Client: The target, a NUDIX hydrolase from Micrococcales, has a loop tyrosine amid the strand and helix residues of its binding site. I have an 86-residue minibinder aimed there.

Target: MSPSMVIAAGGIVVRVRAHGPELVLIHRPKYDDWSLPKGKVDPGEGIADAALREVEEETALRCELGDYVGTIVYTDETDSPKRTHYWLMSVVGERDFVPNREIDGRRWVSIDDATALLRRAEDRSLLDVITPAVALP

Starting binder: MSLEELLEILKSGDLTPKEISEAIAILEDFVVDVKAGKVPDPPEVVANAKTMQKVFEKYADDGKMSKFELENVNKMLDSLIDYFER

Computed backbone of the complex, before any changes:
């Protein structure tokens, strides 16, 4: 029996462009997919701090914490169940993005394009929740 | 952490916006755990959830939460109330 849930945290990093809001996805070569940046919360680490740290590690974007969005429970038969908390974020600094074996792409995409790229329905449902929040100035 | 313990932290009245957002994340963990059967019959959950809505409303009135965050947390609390009042 495995009663422990893996706790992760991530971010929906948003910027506003003339054509509307865009958000950041990262590409994982192992799965050949695009997903929201996230990672495990370290022991003793605050969940929001983990979200900011993991976003910077995976996207090279240093961010300011925005509104809490929600939690997605991911169930994968090959991995332990995971619960990921997501915050809205805005960029306050940027380093050069350096691809590695785990994350080899970073892309700013419209909400519509993100909906098409995100493989999991749970991730797409987060976009429905945030659309009113990111459409307003 | 129990719902009552979280409520007492919130009622202290002096949380920053970051601390409030982390409390919301903890609340969602609690809601998920309850619906998964990991927290059997939490005591006074409906009363505590309703009180928590009032506390979050005050934080939003004080400018420490956005309307988006308040709507989100109220949906969490409504779902918890509905779960036990059905």
């Amino acid at each position: 029996m495995s009663p422990s849930m893996v706790i992760a945290a991530g971010g929906i990093v948003v910027r506003v462009r003339a054509h509307g809001p865009e958000l950041v996805l990262i590409h994982r070569p192992k799965y050949d997919d695009w997903s929201l940046p996230k990672g495990k919360v370290d022991p003793g680490e605050g969940i929001a701090d983990a979200a900011l740290r993991e976003v910077e590690e995976e996207t090279a974007l240093r961010c300011e914490l925005g509104d809490y969005v929600g939690t997605i429970v991911y169930t994968d038969e090959t991995d332990s169940p995971k619960r990921t908390h997501y915050w809205l974020m805005s960029v306050v600094g940027e380093r050069d993005f350096v691809p590695n074996r785990e994350i080899d792409g970073r892309r700013w995409v419209s909400i519509d394009d993100a909906t098409a790229l995100l493989r999991r329905a749970e991730d797409r449902s987060l976009l429905d929740v945030i659309t009113p929040a990111v459409a307003l100035p | 952490m129990s719902l009552e313990e979280l409520l007492e932290i919130l009622k202290s009245g002096d949380l920053t916006p970051k601390e409030i957002s982390e409390a919301i994340a903890i609340l969602e963990d609690f809601v998920v755990d309850v619906k998964a059967g990991k927290v059997p019959d939490p005591p006074e959950v409906v009363a505590n959830a309703k009180t928590m809505q009032k506390v979050f409303e005050k934080y939003a009135d004080d400018g420490k939460m956005s309307k988006f965050e308040l709507e989100n947390v109220n949906k969490m609390l409504d779902s918890l109330i509905d779960y036990f009042e059905r």

Consultant: Every structure and outcome here comes from computation, with nothing measured. Each variant is compared with the incumbent, the best design so far, initially your starting binder.

Client: What does D33Y do to the binder?

Consultant: It scores far below the incumbent. D33, on binder helix 2, forms a salt bridge with target R83, and the variant has no reliable docking position. Tyrosine lacks the negative charge, which probably matters beside that arginine.

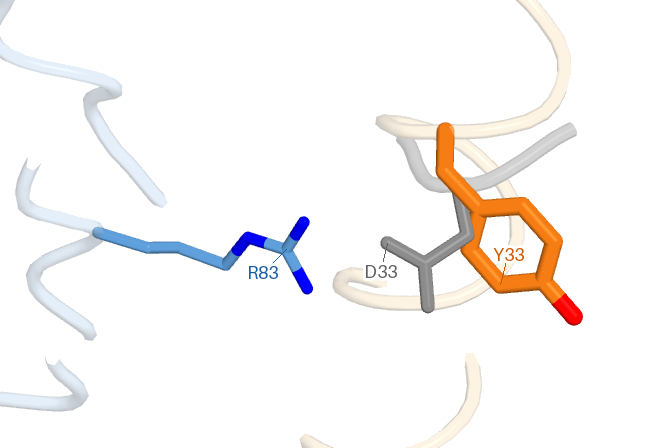
D33Y overlaid on the earlier pose near target R83, with the old side chain gray, the new one orange and target residues blue. In every panel, a dashed line is a polar contact in that particular model; the text counts only contacts that most of the models share.

Client: What about A25L, on the same helix?

Consultant: Predicted affinity decreases sharply. Binder A25 nestles against target Y68, H85 and W87, whereas the leucine variant cannot be placed with confidence. Those rings seem to leave room for little more than a methyl group.

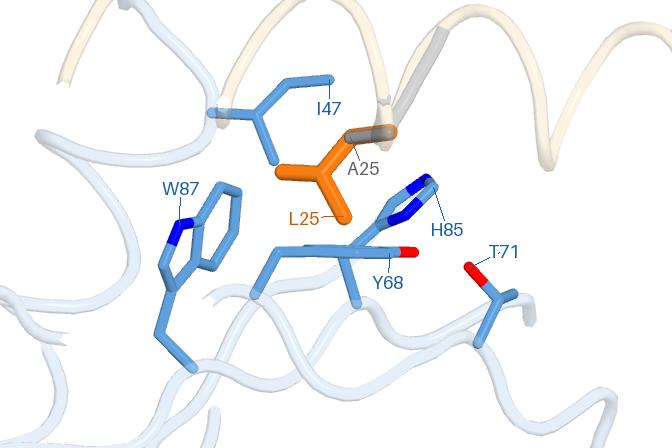
A25L overlaid on the earlier pose, among target I47, Y68, T71, H85 and W87.

Client: And A25F/E69I?

Consultant: That is a much poorer predicted binder, with an uncertain pose. Phenylalanine may crowd the space around binder A25. On helix 4, E69I removes a like charge near target D67, but also replaces a residue that hydrogen-bonds to the target Y68 backbone. Their effects cannot be separated.

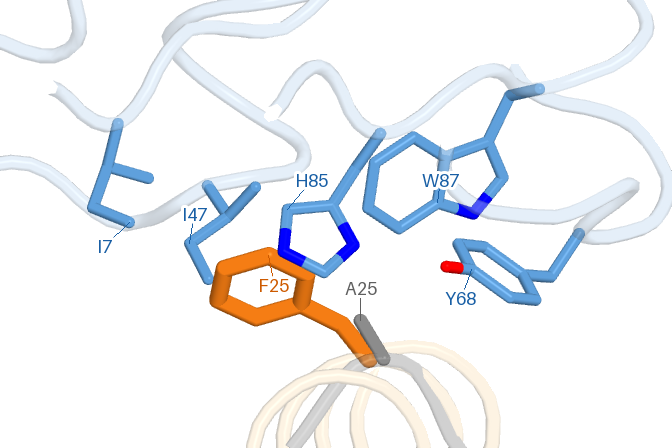
A25F overlaid on the earlier pose, among target I7, I47, Y68, H85 and W87.

Client: How does E28Q/N72T fare?

Consultant: It scores below the incumbent. Binder E28 hydrogen-bonds to target Y68 and the T71 backbone, while N72, on helix 4, bonds to the target V69 backbone. The variant neutralizes the former and shortens the latter, but with its placement unresolved, neither change can be singled out.

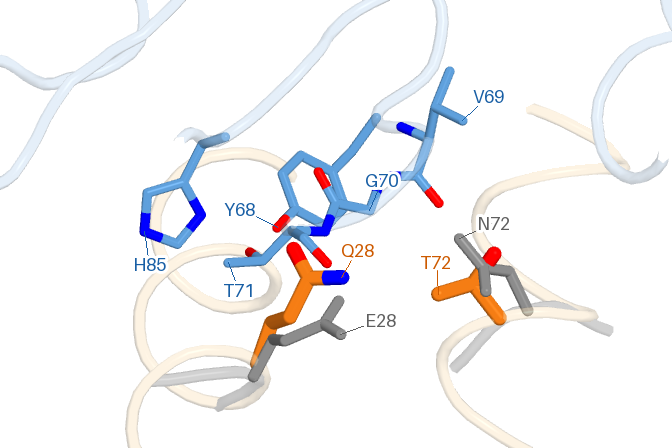
E28Q/N72T overlaid on the earlier pose, beside target Y68, V69, G70, T71 and H85.

Client: Suppose the binder carries F68I.

Consultant: That is predicted to be severely damaging. Binder F68, on helix 4, lies against target D67, V129 and A133. No dependable complex emerges with isoleucine, perhaps because a shorter, branched side chain cannot cover the same surface as the ring.

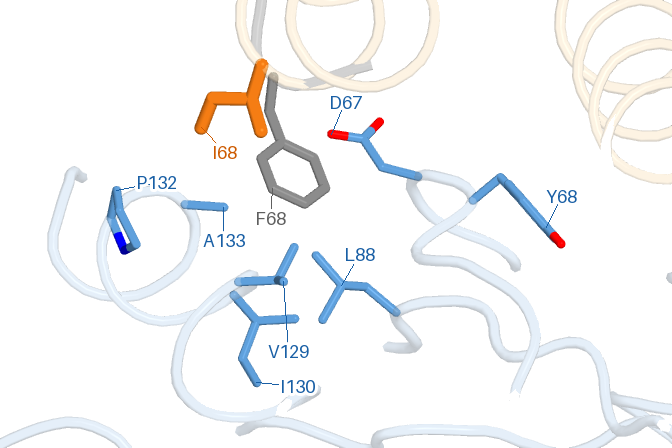
F68I overlaid on the earlier pose, near target D67, Y68, V129 and A133.

Client: What happens with E28M/D29M?

Consultant: Predicted affinity decreases greatly, and the binding mode becomes unclear. Binder D29 makes a salt bridge with target R83 and a hydrogen bond to H85, while E28 bonds to target Y68 and T71. Methionines are poor substitutes for such polar partners, a plausible cause, though the blame cannot be divided.

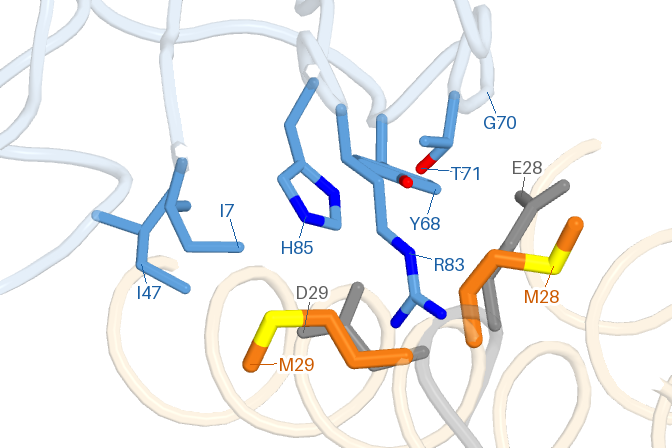
E28M/D29M with target Y68, G70, T71, R83 and H85.

Client: How about N72V?

Consultant: It scores well below the incumbent and has no trustworthy pose. Valine cannot make binder N72's side-chain hydrogen bond to the target V69 backbone. That need not make the bond essential; a wholly nonpolar group may simply sit badly beside exposed backbone.

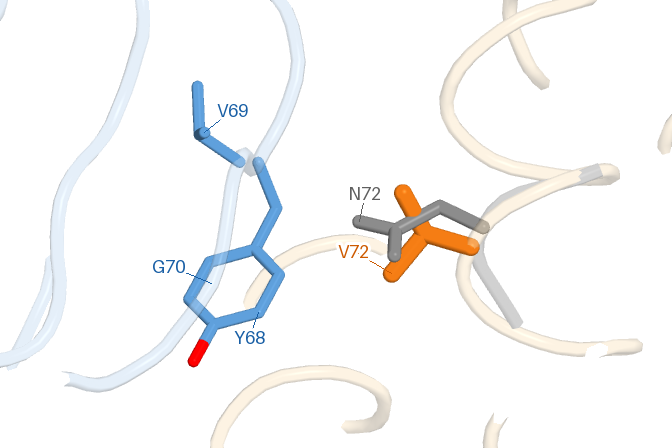
N72V overlaid on the earlier pose, beside target Y68, V69 and G70.

Client: And D29Y?

Consultant: The variant is a far poorer predicted binder. Binder D29's small carboxylate serves both target R83 and H85, while the tyrosine variant finds no convincing fit. Lost charge could explain both this and the methionine result, with bulk possibly adding to it.

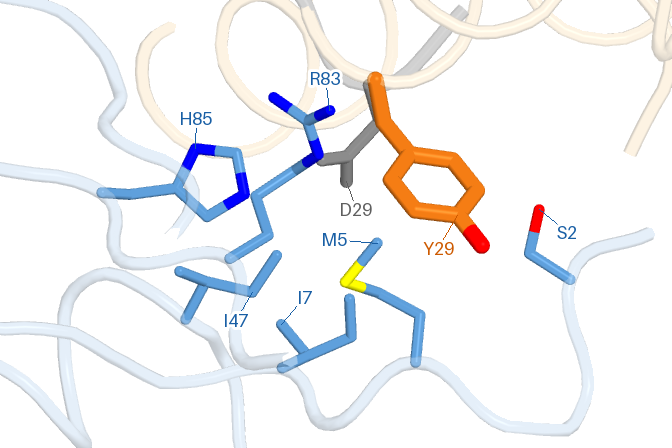
D29Y with target M5, I7, I47, R83 and H85.

Client: Where does E22I/I24Y land?

Consultant: Far below the incumbent. On helix 2, binder E22 hydrogen-bonds to the target A48 backbone, and I24 rests on target Y68. Isoleucine gives up that bond and tyrosine adds bulk. Either might be responsible, since the new contacts are too uncertain to read.

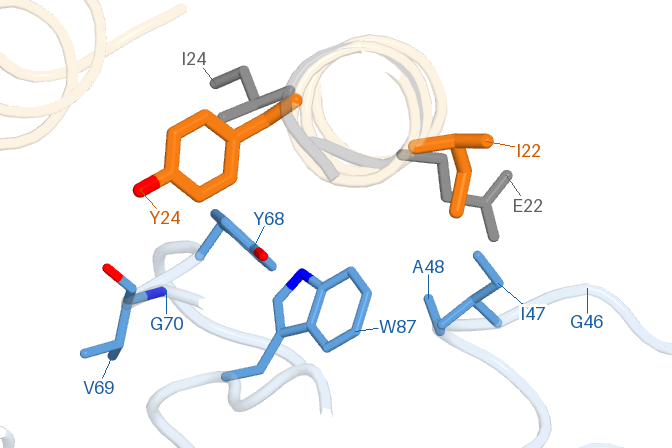
E22I/I24Y overlaid on the earlier pose, near target G46, I47, A48, Y68 and W87.

Client: What of K18R/S66P?

Consultant: The pair is predicted to be very damaging, and the docking is ambiguous. Binder K18, on helix 2, forms a salt bridge with target D49, and S66, in a loop, hydrogen-bonds to target D67. Arginine keeps the charge, whereas proline removes a hydroxyl and constrains the backbone, making it the likelier suspect.

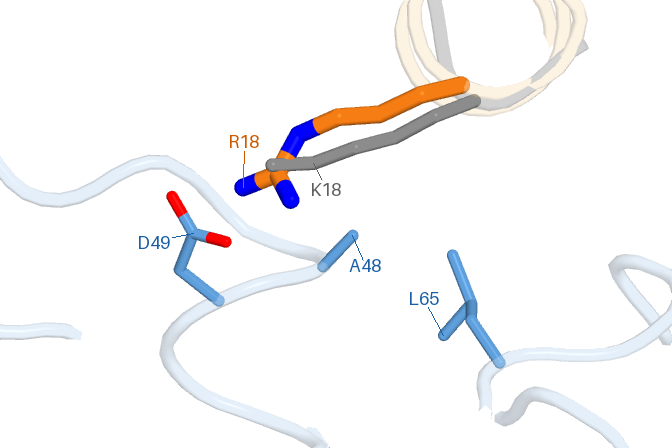
K18R overlaid on the earlier pose, near target A48, D49 and L65.

Client: What does E22D do?

Consultant: Predicted affinity decreases steeply, leaving no credible pose. Aspartate keeps binder E22's negative charge near target D49 but is one carbon shorter, so it may fail to reach the target A48 backbone.

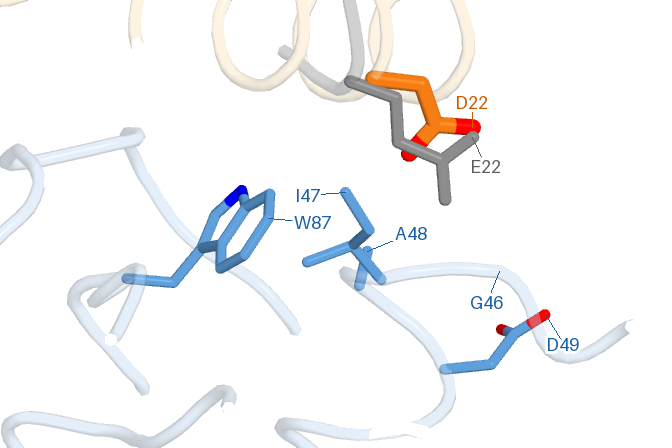
E22D overlaid on the earlier pose, near target G46, I47, A48 and D49.

Client: And M76W, on helix 4?

Consultant: It is predicted to be tolerated, scoring about level, so the incumbent stays. Binder M76 touches target Y68; tryptophan keeps that contact and reaches G70 too. Meanwhile binder N72 loses its bond to the target V69 backbone, so gain and loss may cancel.

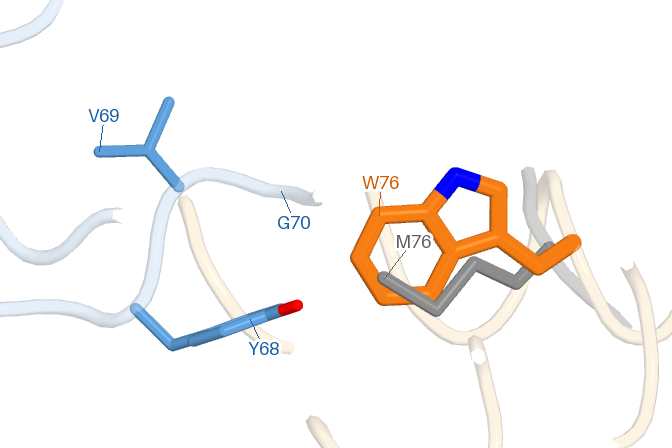
M76W beside target Y68, V69 and G70.

Client: How does V32L/A60T compare?

Consultant: It scores above the incumbent and replaces it. On helix 2, binder V32 touches only target R83, while leucine also covers T71 and V73. Binder E22 gains contact with target G46 and a bond to the I47 backbone, and E28 gains a bond to target T71. Position 60, on helix 3, makes no lasting target contact before or after, so leucine's reach is the likelier cause, though it is not isolated.

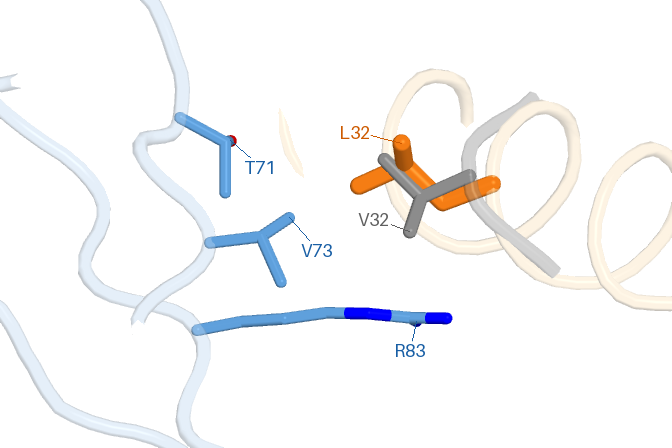
V32L with target T71, V73 and R83.

Client: What about adding K18R to that?

Consultant: Predicted affinity increases greatly, and this becomes the incumbent. Arginine keeps the salt bridge to target D49, perhaps with better geometry from its broad guanidinium group. Elsewhere, binder A25 trades target Y68 for I47, E28 meets target H85, and N72 bonds to the target Y68 backbone. The bonds from binder S21 to target W87 and from E28 to target Y68 disappear. This points to S66P as the earlier problem, although the background differs.

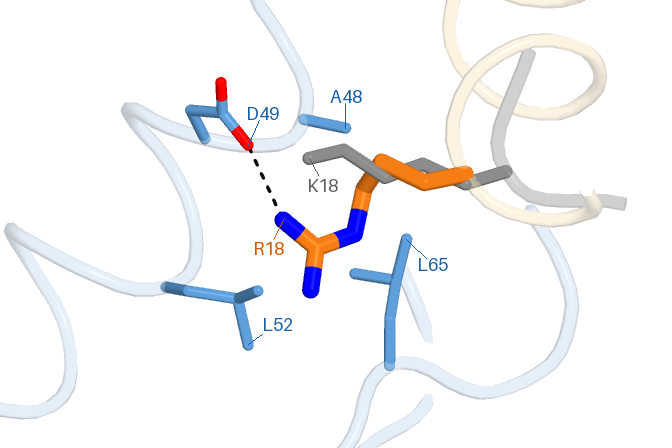
K18R with target A48, D49, L52 and L65.

Client: And adding N72T?

Consultant: That gives a better predicted binder, the new incumbent. Binder N72 bonds to the backbone of target Y68 and V69, yet threonine only grazes them, so the contacts do not explain the gain. Unlike the similarly shaped valine, it stays polar, but this comparison and the one with E28Q/N72T span different backgrounds.

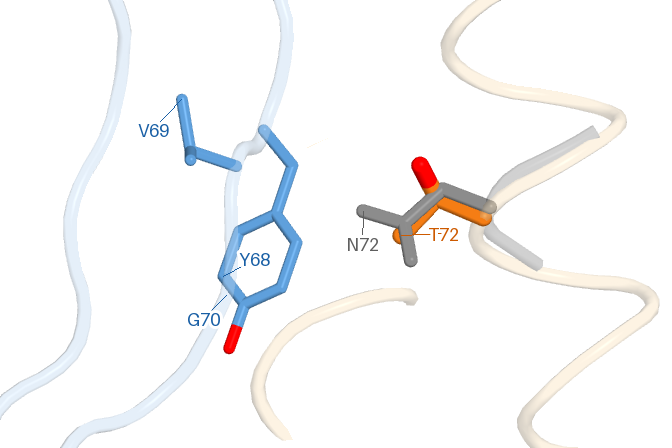
N72T beside target Y68, V69 and G70.

Client: What does M76N do on top?

Consultant: It is predicted to be highly damaging and is dropped. Binder M76 leans on target Y68, while asparagine holds no lasting contact. Binder S66 and F68 also lose target D67, and E28 stops packing against target T71. Since tryptophan is tolerated, a large hydrophobic side chain probably helps seat helix 4.

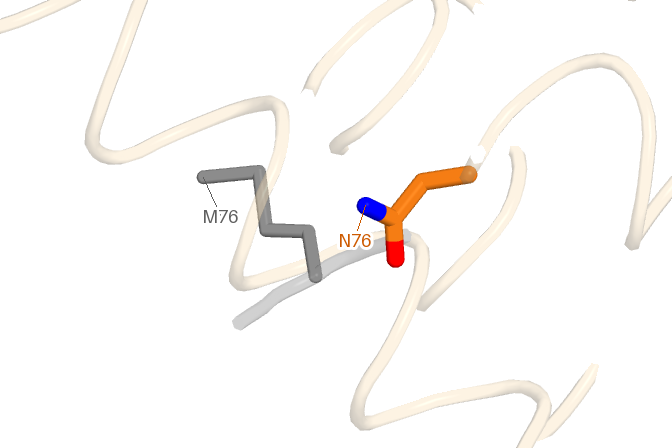
M76N, with the old binder overlaid on the new pose and no target residue near enough to draw.

Client: Which design comes out best?

Consultant: K18R/V32L/A60T/N72T, which scores far above the starting binder and has a confidently predicted interface.

Final binder: MSLEELLEILKSGDLTPREISEAIAILEDFVLDVKAGKVPDPPEVVANAKTMQKVFEKYTDDGKMSKFELETVNKMLDSLIDYFER

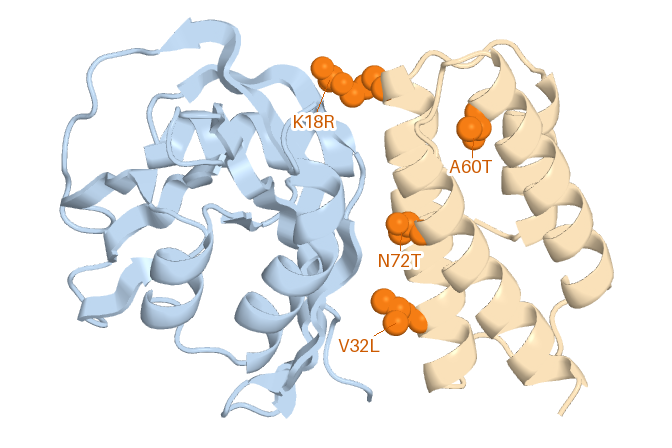
The final complex, with the target pale blue, the binder pale orange and the changed side chains as orange spheres.

Client: So what does this target want?

Consultant: On binder helix 2, the predictions favor arginine at 18 for target D49, a full-length glutamate at 22 for the target I47 and A48 backbone, and a small alanine at 25 against target H85 and W87. They favor aspartates at binder 29 and 33 around target R83 and, less certainly, leucine at 32 across target T71 and V73.

On helix 4, they favor phenylalanine at binder 68 against target D67 and A133, threonine at 72, and a large hydrophobic residue at 76 on target Y68. Binder I24, E28, S66 and E69 are worth keeping provisionally, since they change only in paired variants. The predictions argue against bulk at binder 25, shortening 22, removing the acids near target R83, isoleucine at 68, valine at 72, a small polar residue at 76 and, probably, proline at 66.